User: The target is a DUF6398 domain-containing protein from Bacteroides, possibly just one domain of it, and the binder is an 87-residue minibinder.

Target: MDKKQELKLREQKLIDFVSSFCKQKLNDEYEQLCIKMIRKLCRKRNCPFERGNLEIWAASIIYTIGNMNFLFDKSFEPYIHSREIHDFFGTKSSTIGAKSRVIRDLLNLAPYFDKDFSTSRMSVQNPYNKLVEVDGFLLNIESLPEEYQQMVKEARNRGEDIAFTTNK

Starting binder: MKKRYLDLDFDGIKMDIDIFEKGNFLFIQLFFDDIVSKDEMDDKKVSDIVKEIGKRLGKKVKYFVPFSPDSDGELEAVLLVVKIEDN

Structure prediction before any mutation:
């Protein structure tokens, strides 16, 4: 079996691992995002899961997608505790974190700005979009007078970042 | 937008840090090597860590806004937006 066929078998086994977890603990959307990430990693010149334990890589992919989508925050749905990943794959959090860093570096992931690996809920309700700069301070938009909330909404609908001063 | 990485050991708390610079703001994720309790990561500790990050980047920190996930006393990551001095 040549190297490319061997890598393709490892890719499929990795997909099977993430699918098993997502079907039991998450949903179809998370499953598809994890598969998307696996396929993108596999196309890299130095695919990271050519070697190493595929269960640890599966855990790291789920963890990376989860962090990007507030999976571990109770105020979001779906929610799981991160230990459910560790327990499912029999891995340590520090080992998952190290491989997650490899993934984030290789794919140049930006959790605030990366739409390719965002759930539909995150694409609409990203918490970082609730911030606005007023007089040099970052404030929660919801704490502003409604006049300013409307101004921010309108500017963002036009694709603009907005900041203002109250000094007039 | 400029992406940078740091490793930091602050008072025995080991963290992997992703930093995204946009304008006069740093968008920062702290990923902890081991589980950290919220009691260990109080507001003063976060402030001291933010100042250390600024020092290592050669940036003067004006203030920060934390966006930590709600995870019942245990932290996987801390999310921050930091205002740095104007260029």
């Amino acid at each position: 079996m040549d190297k490319k066929q061997e890598l393709k078998l490892r890719e499929q086994k990795l997909i099977d691992f993430v699918s098993s977890f997502c079907k039991q603990k998450l949903n179809d959307e998370y499953e598809q995002l994890c598969i998307k990430m696996i396929r993108k990693l596999c196309r890299k010149r130095n695919c990271p899961f050519e070697r190493g334990n595929l269960e640890i890589w599966a855990a790291s992919i789920i963890y990376t997608i989860g962090n990007m989508n507030f999976l571990f925050d109770k105020s979001f749905e779906p929610y799981i505790h991160s230990r459910e990943i560790h327990d499912f794959f029999g891995t340590k959090s520090s080992t998952i974190g190290a491989k997650s860093r490899v993934i984030r570096d290789l794919l140049n992931l930006a959790p605030y700005f990366d739409k390719d690996f965002s759930t539909s809920r995150m694409s609409v309700q990203n918490p970082y979009n609730k911030l606005v700069e007023v007089d040099g301070f970052l404030l929660n938009i919801e704490s502003l007078p409604e006049e300013y909330q409307q101004m921010v909404k309108e500017a963002r609908n036009r694709g603009e970042d907005i900041a203002f001063t109250t000094n007039k | 937008m400029k992406k940078r990485y740091l490793d930091l050991d602050f008072d025995g708390i080991k963290m992997d840090i992703d930093i995204f610079e946009k304008g006069n703001f740093l968008f920062i994720q702290l990923f902890f090597d081991d589980i950290v309790s919220k009691d260990e990561m109080d507001d003063k500790k976060v402030s001291d860590i933010v100042k250390e990050i600024g020092k290592r980047l050669g940036k003067k920190v004006k203030y920060f806004v934390p966006f930590s996930p709600d995870s019942d006393g245990e932290l996987e990551a801390v999310l921050l937006v930091v205002k740095i001095e104007d260029n």

What does the site look like?

Reply: The target offers a charged helical patch (R101, R104, D105), a loop carrying P111 and Y112, a largely hydrophobic stretch from Y128 to L138, and a region around N67, F70, F72 and S82. The binder meets these with its strands and a loop. All structures and outcomes here come from prediction, so effects on binding are presumably reasonable guesses rather than measurements. Each trial is compared with the parent sequence, the best design up to that point.

User: What does A77->H do in binder strand 5?

Reply: It ranks about level with the parent sequence. Alanine only grazes target N67, whereas histidine hydrogen-bonds to it. Other contacts shift both ways, including the loss of binder E74's bond to target H81, and the substitution is not kept.

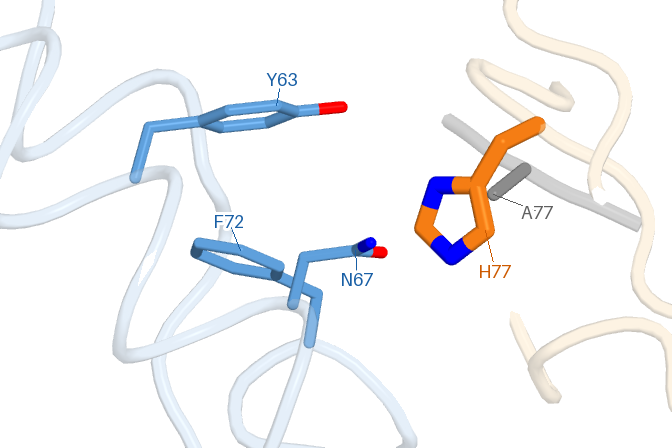
Binder A77->H near target Y63, N67 and F72, with the old side chain gray, the new one orange and target residues blue. In every panel, a dashed line is a polar contact in that particular model; the text goes by what most predictions agree on, which may be fewer bonds.

User: And F20->E in strand 2?

Reply: It ranks lower. The phenylalanine rests against target L109, A110 and P111, while the glutamate variant cannot be placed reliably. A charge probably suits this nonpolar patch poorly.

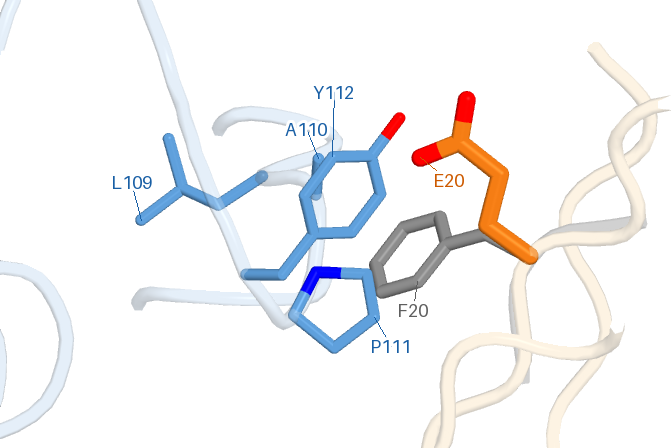
Binder F20->E beside target L109, A110, P111 and Y112.

User: How does the loop substitution P69->H fare?

Reply: The ranking is essentially unchanged, so proline stays. Histidine trades contact with target D73 for contact with F70, and neighboring binder D70 loses its hydrogen bonds to target D73 and K74.

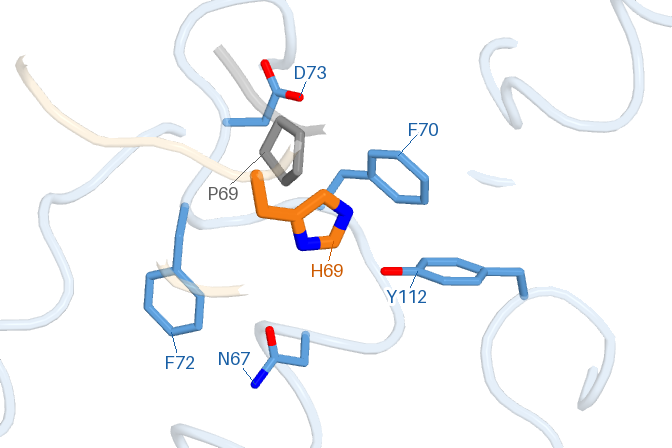
Binder P69->H with target N67, F70, F72, D73 and Y112.

User: What about F67->I in strand 4?

Reply: It ties, roughly, with the parent sequence and is not adopted. Both side chains lie against target Y128 and L131, suggesting that hydrophobic contact here need not be aromatic.

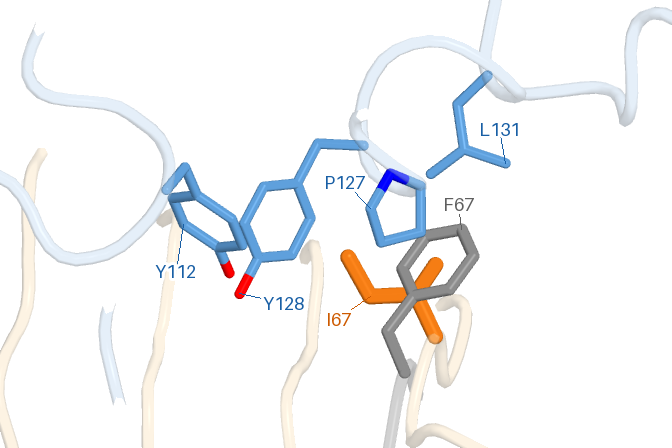
Binder F67->I among target Y112, P127, Y128 and L131.

User: What happens with D18->F in strand 2?

Reply: It underperforms in silico by a wide margin. The aspartate forms a salt bridge with target R104, and with phenylalanine no dependable binding mode emerges. Replacing that charge partner with a bulky nonpolar ring is the likely cost.

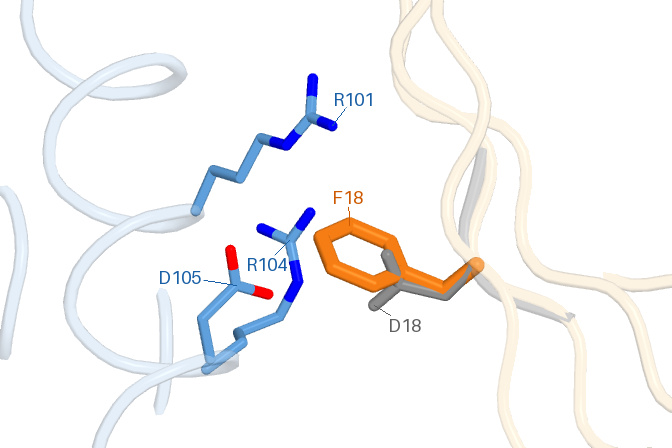
Binder D18->F, laid onto the earlier design's pose, with target R101, R104 and D105.

User: And K83->L in strand 5?

Reply: This ranks lower. Leucine touches target F137 but gives up lysine's salt bridge to target E133. Binder Y63 also loses its backbone bonds to target G136 and L138. The added hydrophobic contact apparently cannot make up for these losses.

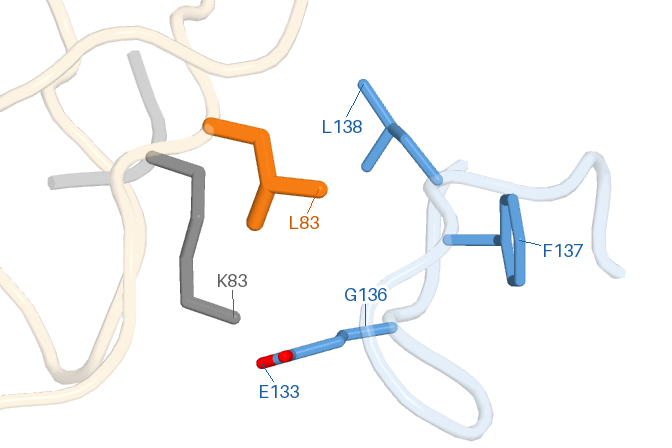
Binder K83->L near target E133, G136, F137 and L138.

User: What comes of L79->Q on the same strand?

Reply: It performs much like the parent sequence, which stands. Leucine contacts target F70 and Y128, while glutamine contacts F70 and Y112. The position seems to tolerate a polar group.

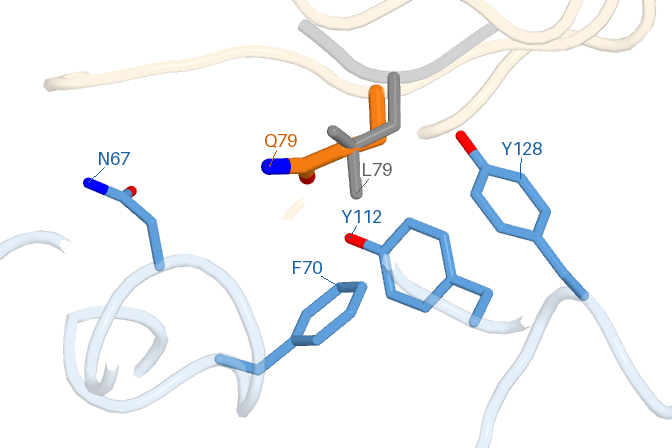
Binder L79->Q with target N67, F70, Y112 and Y128.

User: How about Q29->K in strand 3?

Reply: The variant underperforms in silico. Glutamine only brushes target P111, yet with lysine the complex is too uncertain to interpret. So light a contact does not explain the drop.

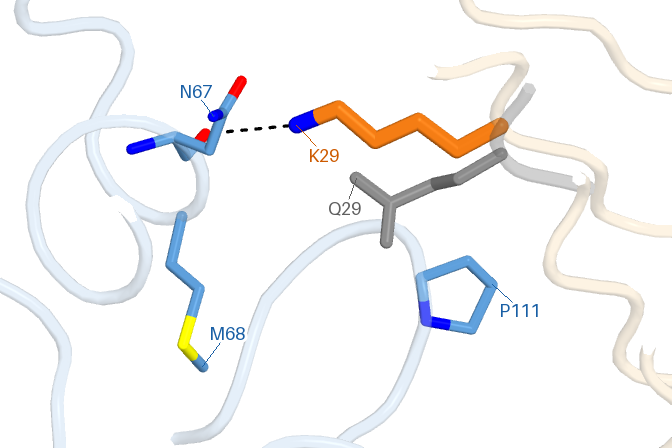
Binder Q29->K near target N67, M68 and P111.

User: What does D7->V do in strand 1?

Reply: It ranks lower. Aspartate pairs with target R101, and the valine variant has no trustworthy placement. A nonpolar group may be a poor neighbor for that arginine.

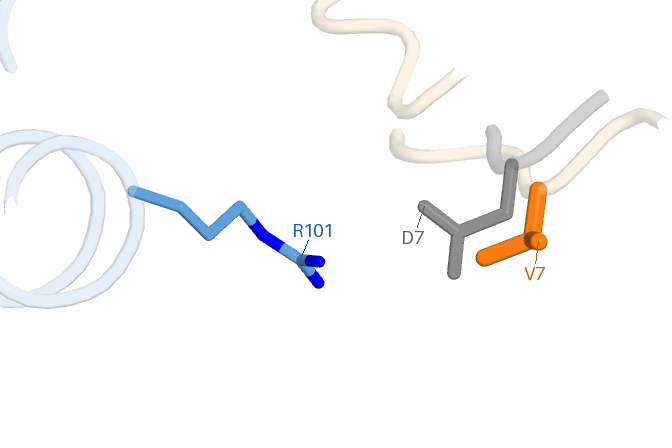
Binder D7->V beside target R101.

User: And D33->R in a loop?

Reply: It makes no real difference to the ranking and is set aside. Aspartate skims target S93 and S94, whereas arginine brings a like charge close to target R101. Binder D16 loses its salt bridge to target R104, but binder Y5 and E76 gain packing, which may compensate.

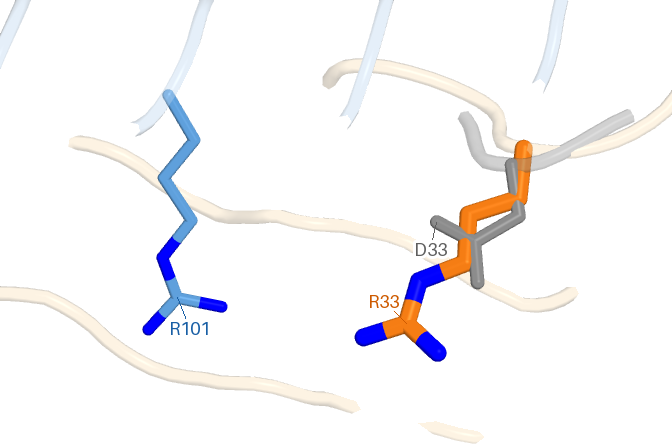
Binder D33->R with target R101.

User: What about D33->N?

Reply: It also ranks about the same and is not kept. Asparagine stays at the fringe of target S93 and S94, as aspartate does. With negative, positive and neutral residues all comparable, this position appears to contribute little.

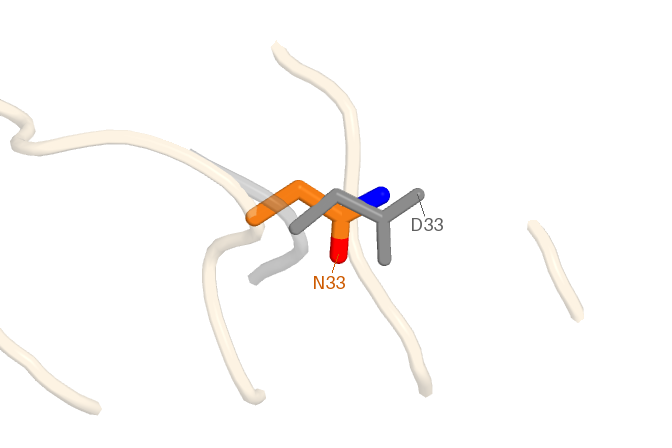
Binder D33->N, with no target residue close enough to be drawn.

User: How does D7->L fare?

Reply: It ranks far lower. The salt bridge to target R101 is removed, and again no reliable complex is predicted. Like valine, leucine puts a hydrophobic group by the charged patch, and its greater size might explain the steeper fall.

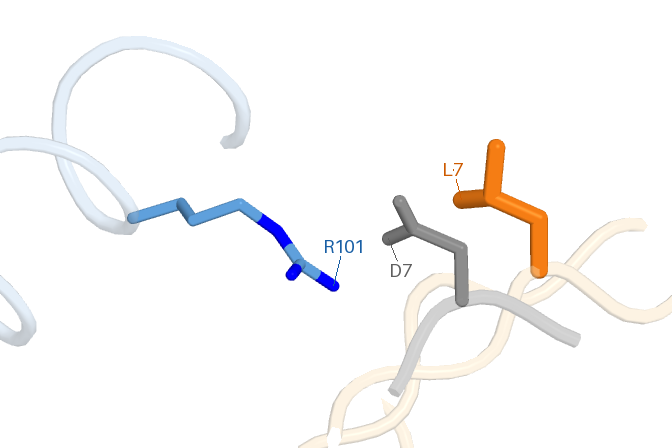
Binder D7->L beside target R101.

User: What happens with S71->N in the loop after strand 4?

Reply: It outperforms the parent sequence in silico and takes its place. Serine has no consistent contact with the target. Asparagine hydrogen-bonds to target Y79 and S82 and nestles against F72 and H81, while its backbone pairs with that of F72. Binder E76 also gains a bond to target Y63. An amide can both donate and accept hydrogen bonds, which plausibly anchors the loop, although binder D70 loses its bond to target D73.

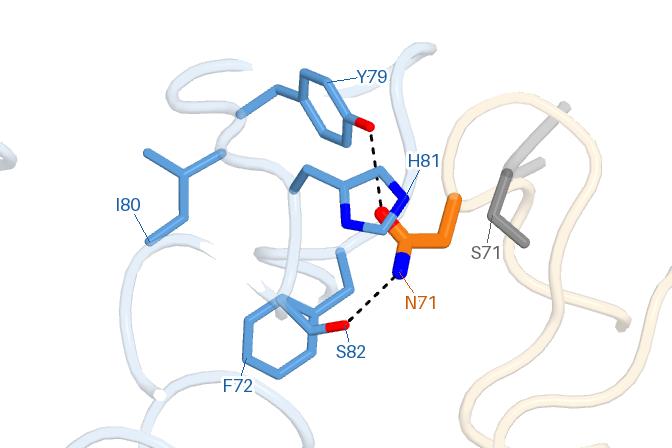
Binder S71->N among target F72, Y79, I80, H81 and S82.

User: On that parent sequence, what does D18->Y do?

Reply: It ranks lower. Tyrosine lies against target R101 and R104 and hydrogen-bonds to D105, but the salt bridge to R104 is gone, as is binder K3's bond to that residue's backbone. The hydroxyl may soften the penalty seen with phenylalanine, yet neither ring seems to replace the charge.

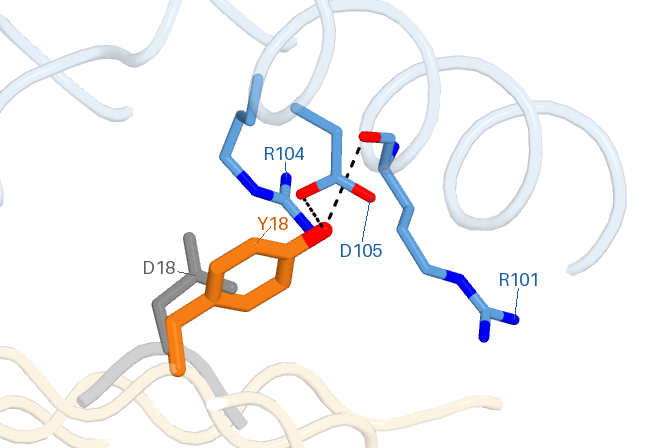
Binder D18->Y with target R101, R104 and D105.

User: And L79->Y?

Reply: This one ranks higher and is carried forward alongside S71->N. Tyrosine retains leucine's contact with target F70 and adds hydrogen bonds to target N67, including its backbone. Binder V81 also regains contact with target L138. Since glutamine brings no gain, the benefit probably comes from a ring that packs while holding a hydroxyl within reach of N67.

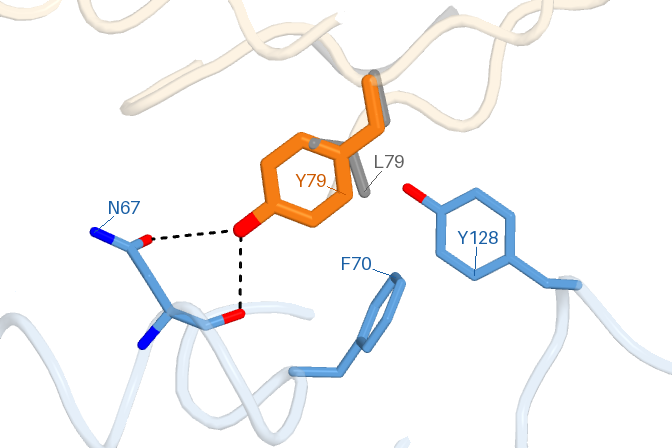
Binder L79->Y near target N67, F70 and Y128.

User: What about F20->L?

Reply: It underperforms in silico. Of phenylalanine's contacts with target L109, A110 and P111, leucine keeps only P111. Binder K3 shifts from target R104 toward N108, and binder N71 loses its backbone bond to target F72. Taken with the glutamate result, this suggests that the broad ring matters beyond simply being hydrophobic.

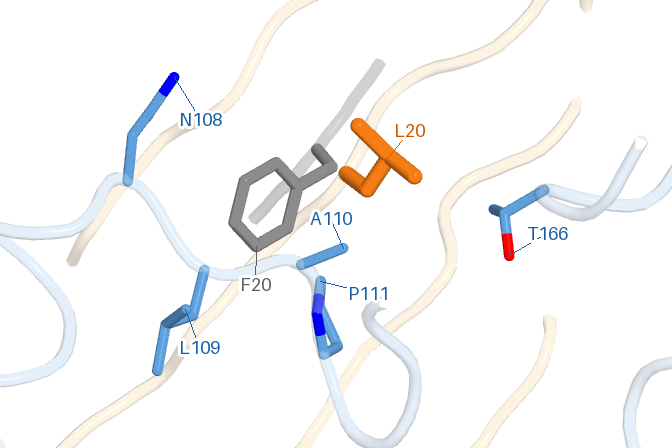
Binder F20->L with target N108, L109, A110, P111 and T166.

User: How does D7->R turn out?

Reply: It ranks about even with the parent sequence, so aspartate stays. Arginine gives up the salt bridge to target R101 and finds no lasting partner. Binder Y5 now hydrogen-bonds to R101 and binder K3 pairs with target D105, while binder D16 loses its bridge to target R104. The salt bridge at position 7 thus looks dispensable, and the trouble with valine and leucine is more likely their nonpolar character.

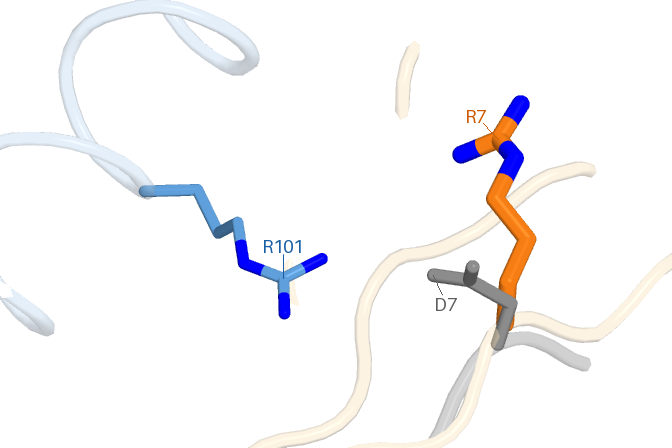
Binder D7->R beside target R101.

User: And Y63->S in binder strand 4?

Reply: It ranks higher and becomes the parent sequence. Tyrosine lies across target G136, F137 and L138 and hydrogen-bonds to the backbones of G136 and L138, while serine keeps only the F137 contact. Binder K62 now reaches target G136, and binder M1 and F27 meet target P111, though some other contacts lapse. A smaller side chain may let the binder settle differently, but the contacts do not clearly explain the gain.

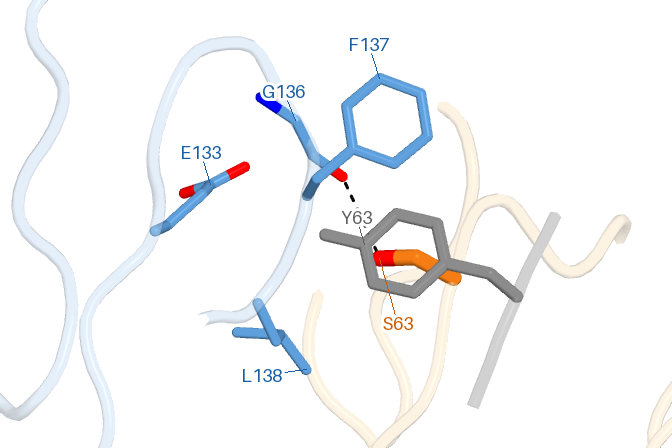
Binder Y63->S near target E133, G136, F137 and L138.

User: Which design is best overall?

Reply: The one carrying Y63->S/S71->N/L79->Y. It ranks far higher than the starting binder, and its interface is predicted with confidence.

Final binder: MKKRYLDLDFDGIKMDIDIFEKGNFLFIQLFFDDIVSKDEMDDKKVSDIVKEIGKRLGKKVKSFVPFSPDNDGELEAVYLVVKIEDN

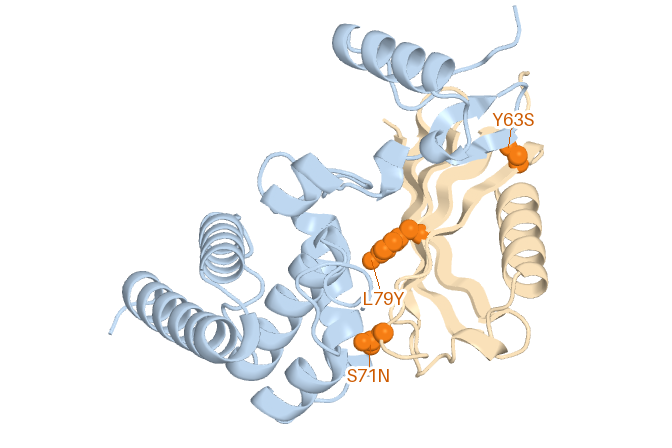
The whole final complex, with the target pale blue, the binder pale orange and side chains that differ from the start as orange spheres.

User: So what does this target want from a binder?

Reply: The predictions favor charge pairing at the polar patches. Binder D16 and D18 engage the target's R101 and R104 patch, with aspartate at 18 preferred over either aromatic tried, and binder K83 pairs with target E133. Binder position 7 accepts aspartate or arginine.

On the nonpolar surfaces, they favor phenylalanine at binder position 20 against target P111, and a hydrophobic residue at 67 against target Y128 and L131. Binder F27, F31, V65 and V81 add modelled packing, though no trial tests them. The predicted gains come from asparagine at 71, bonding with target F72, Y79 and S82, tyrosine at 79, bridging target N67 and F70, and a small serine at 63 beside target F137.

The predictions argue against hydrophobic residues at binder position 7, aromatic rings at 18, glutamate or leucine at 20, lysine at 29 and leucine at 83. The substitutions tried at 33, 69 and 77 make little computed difference.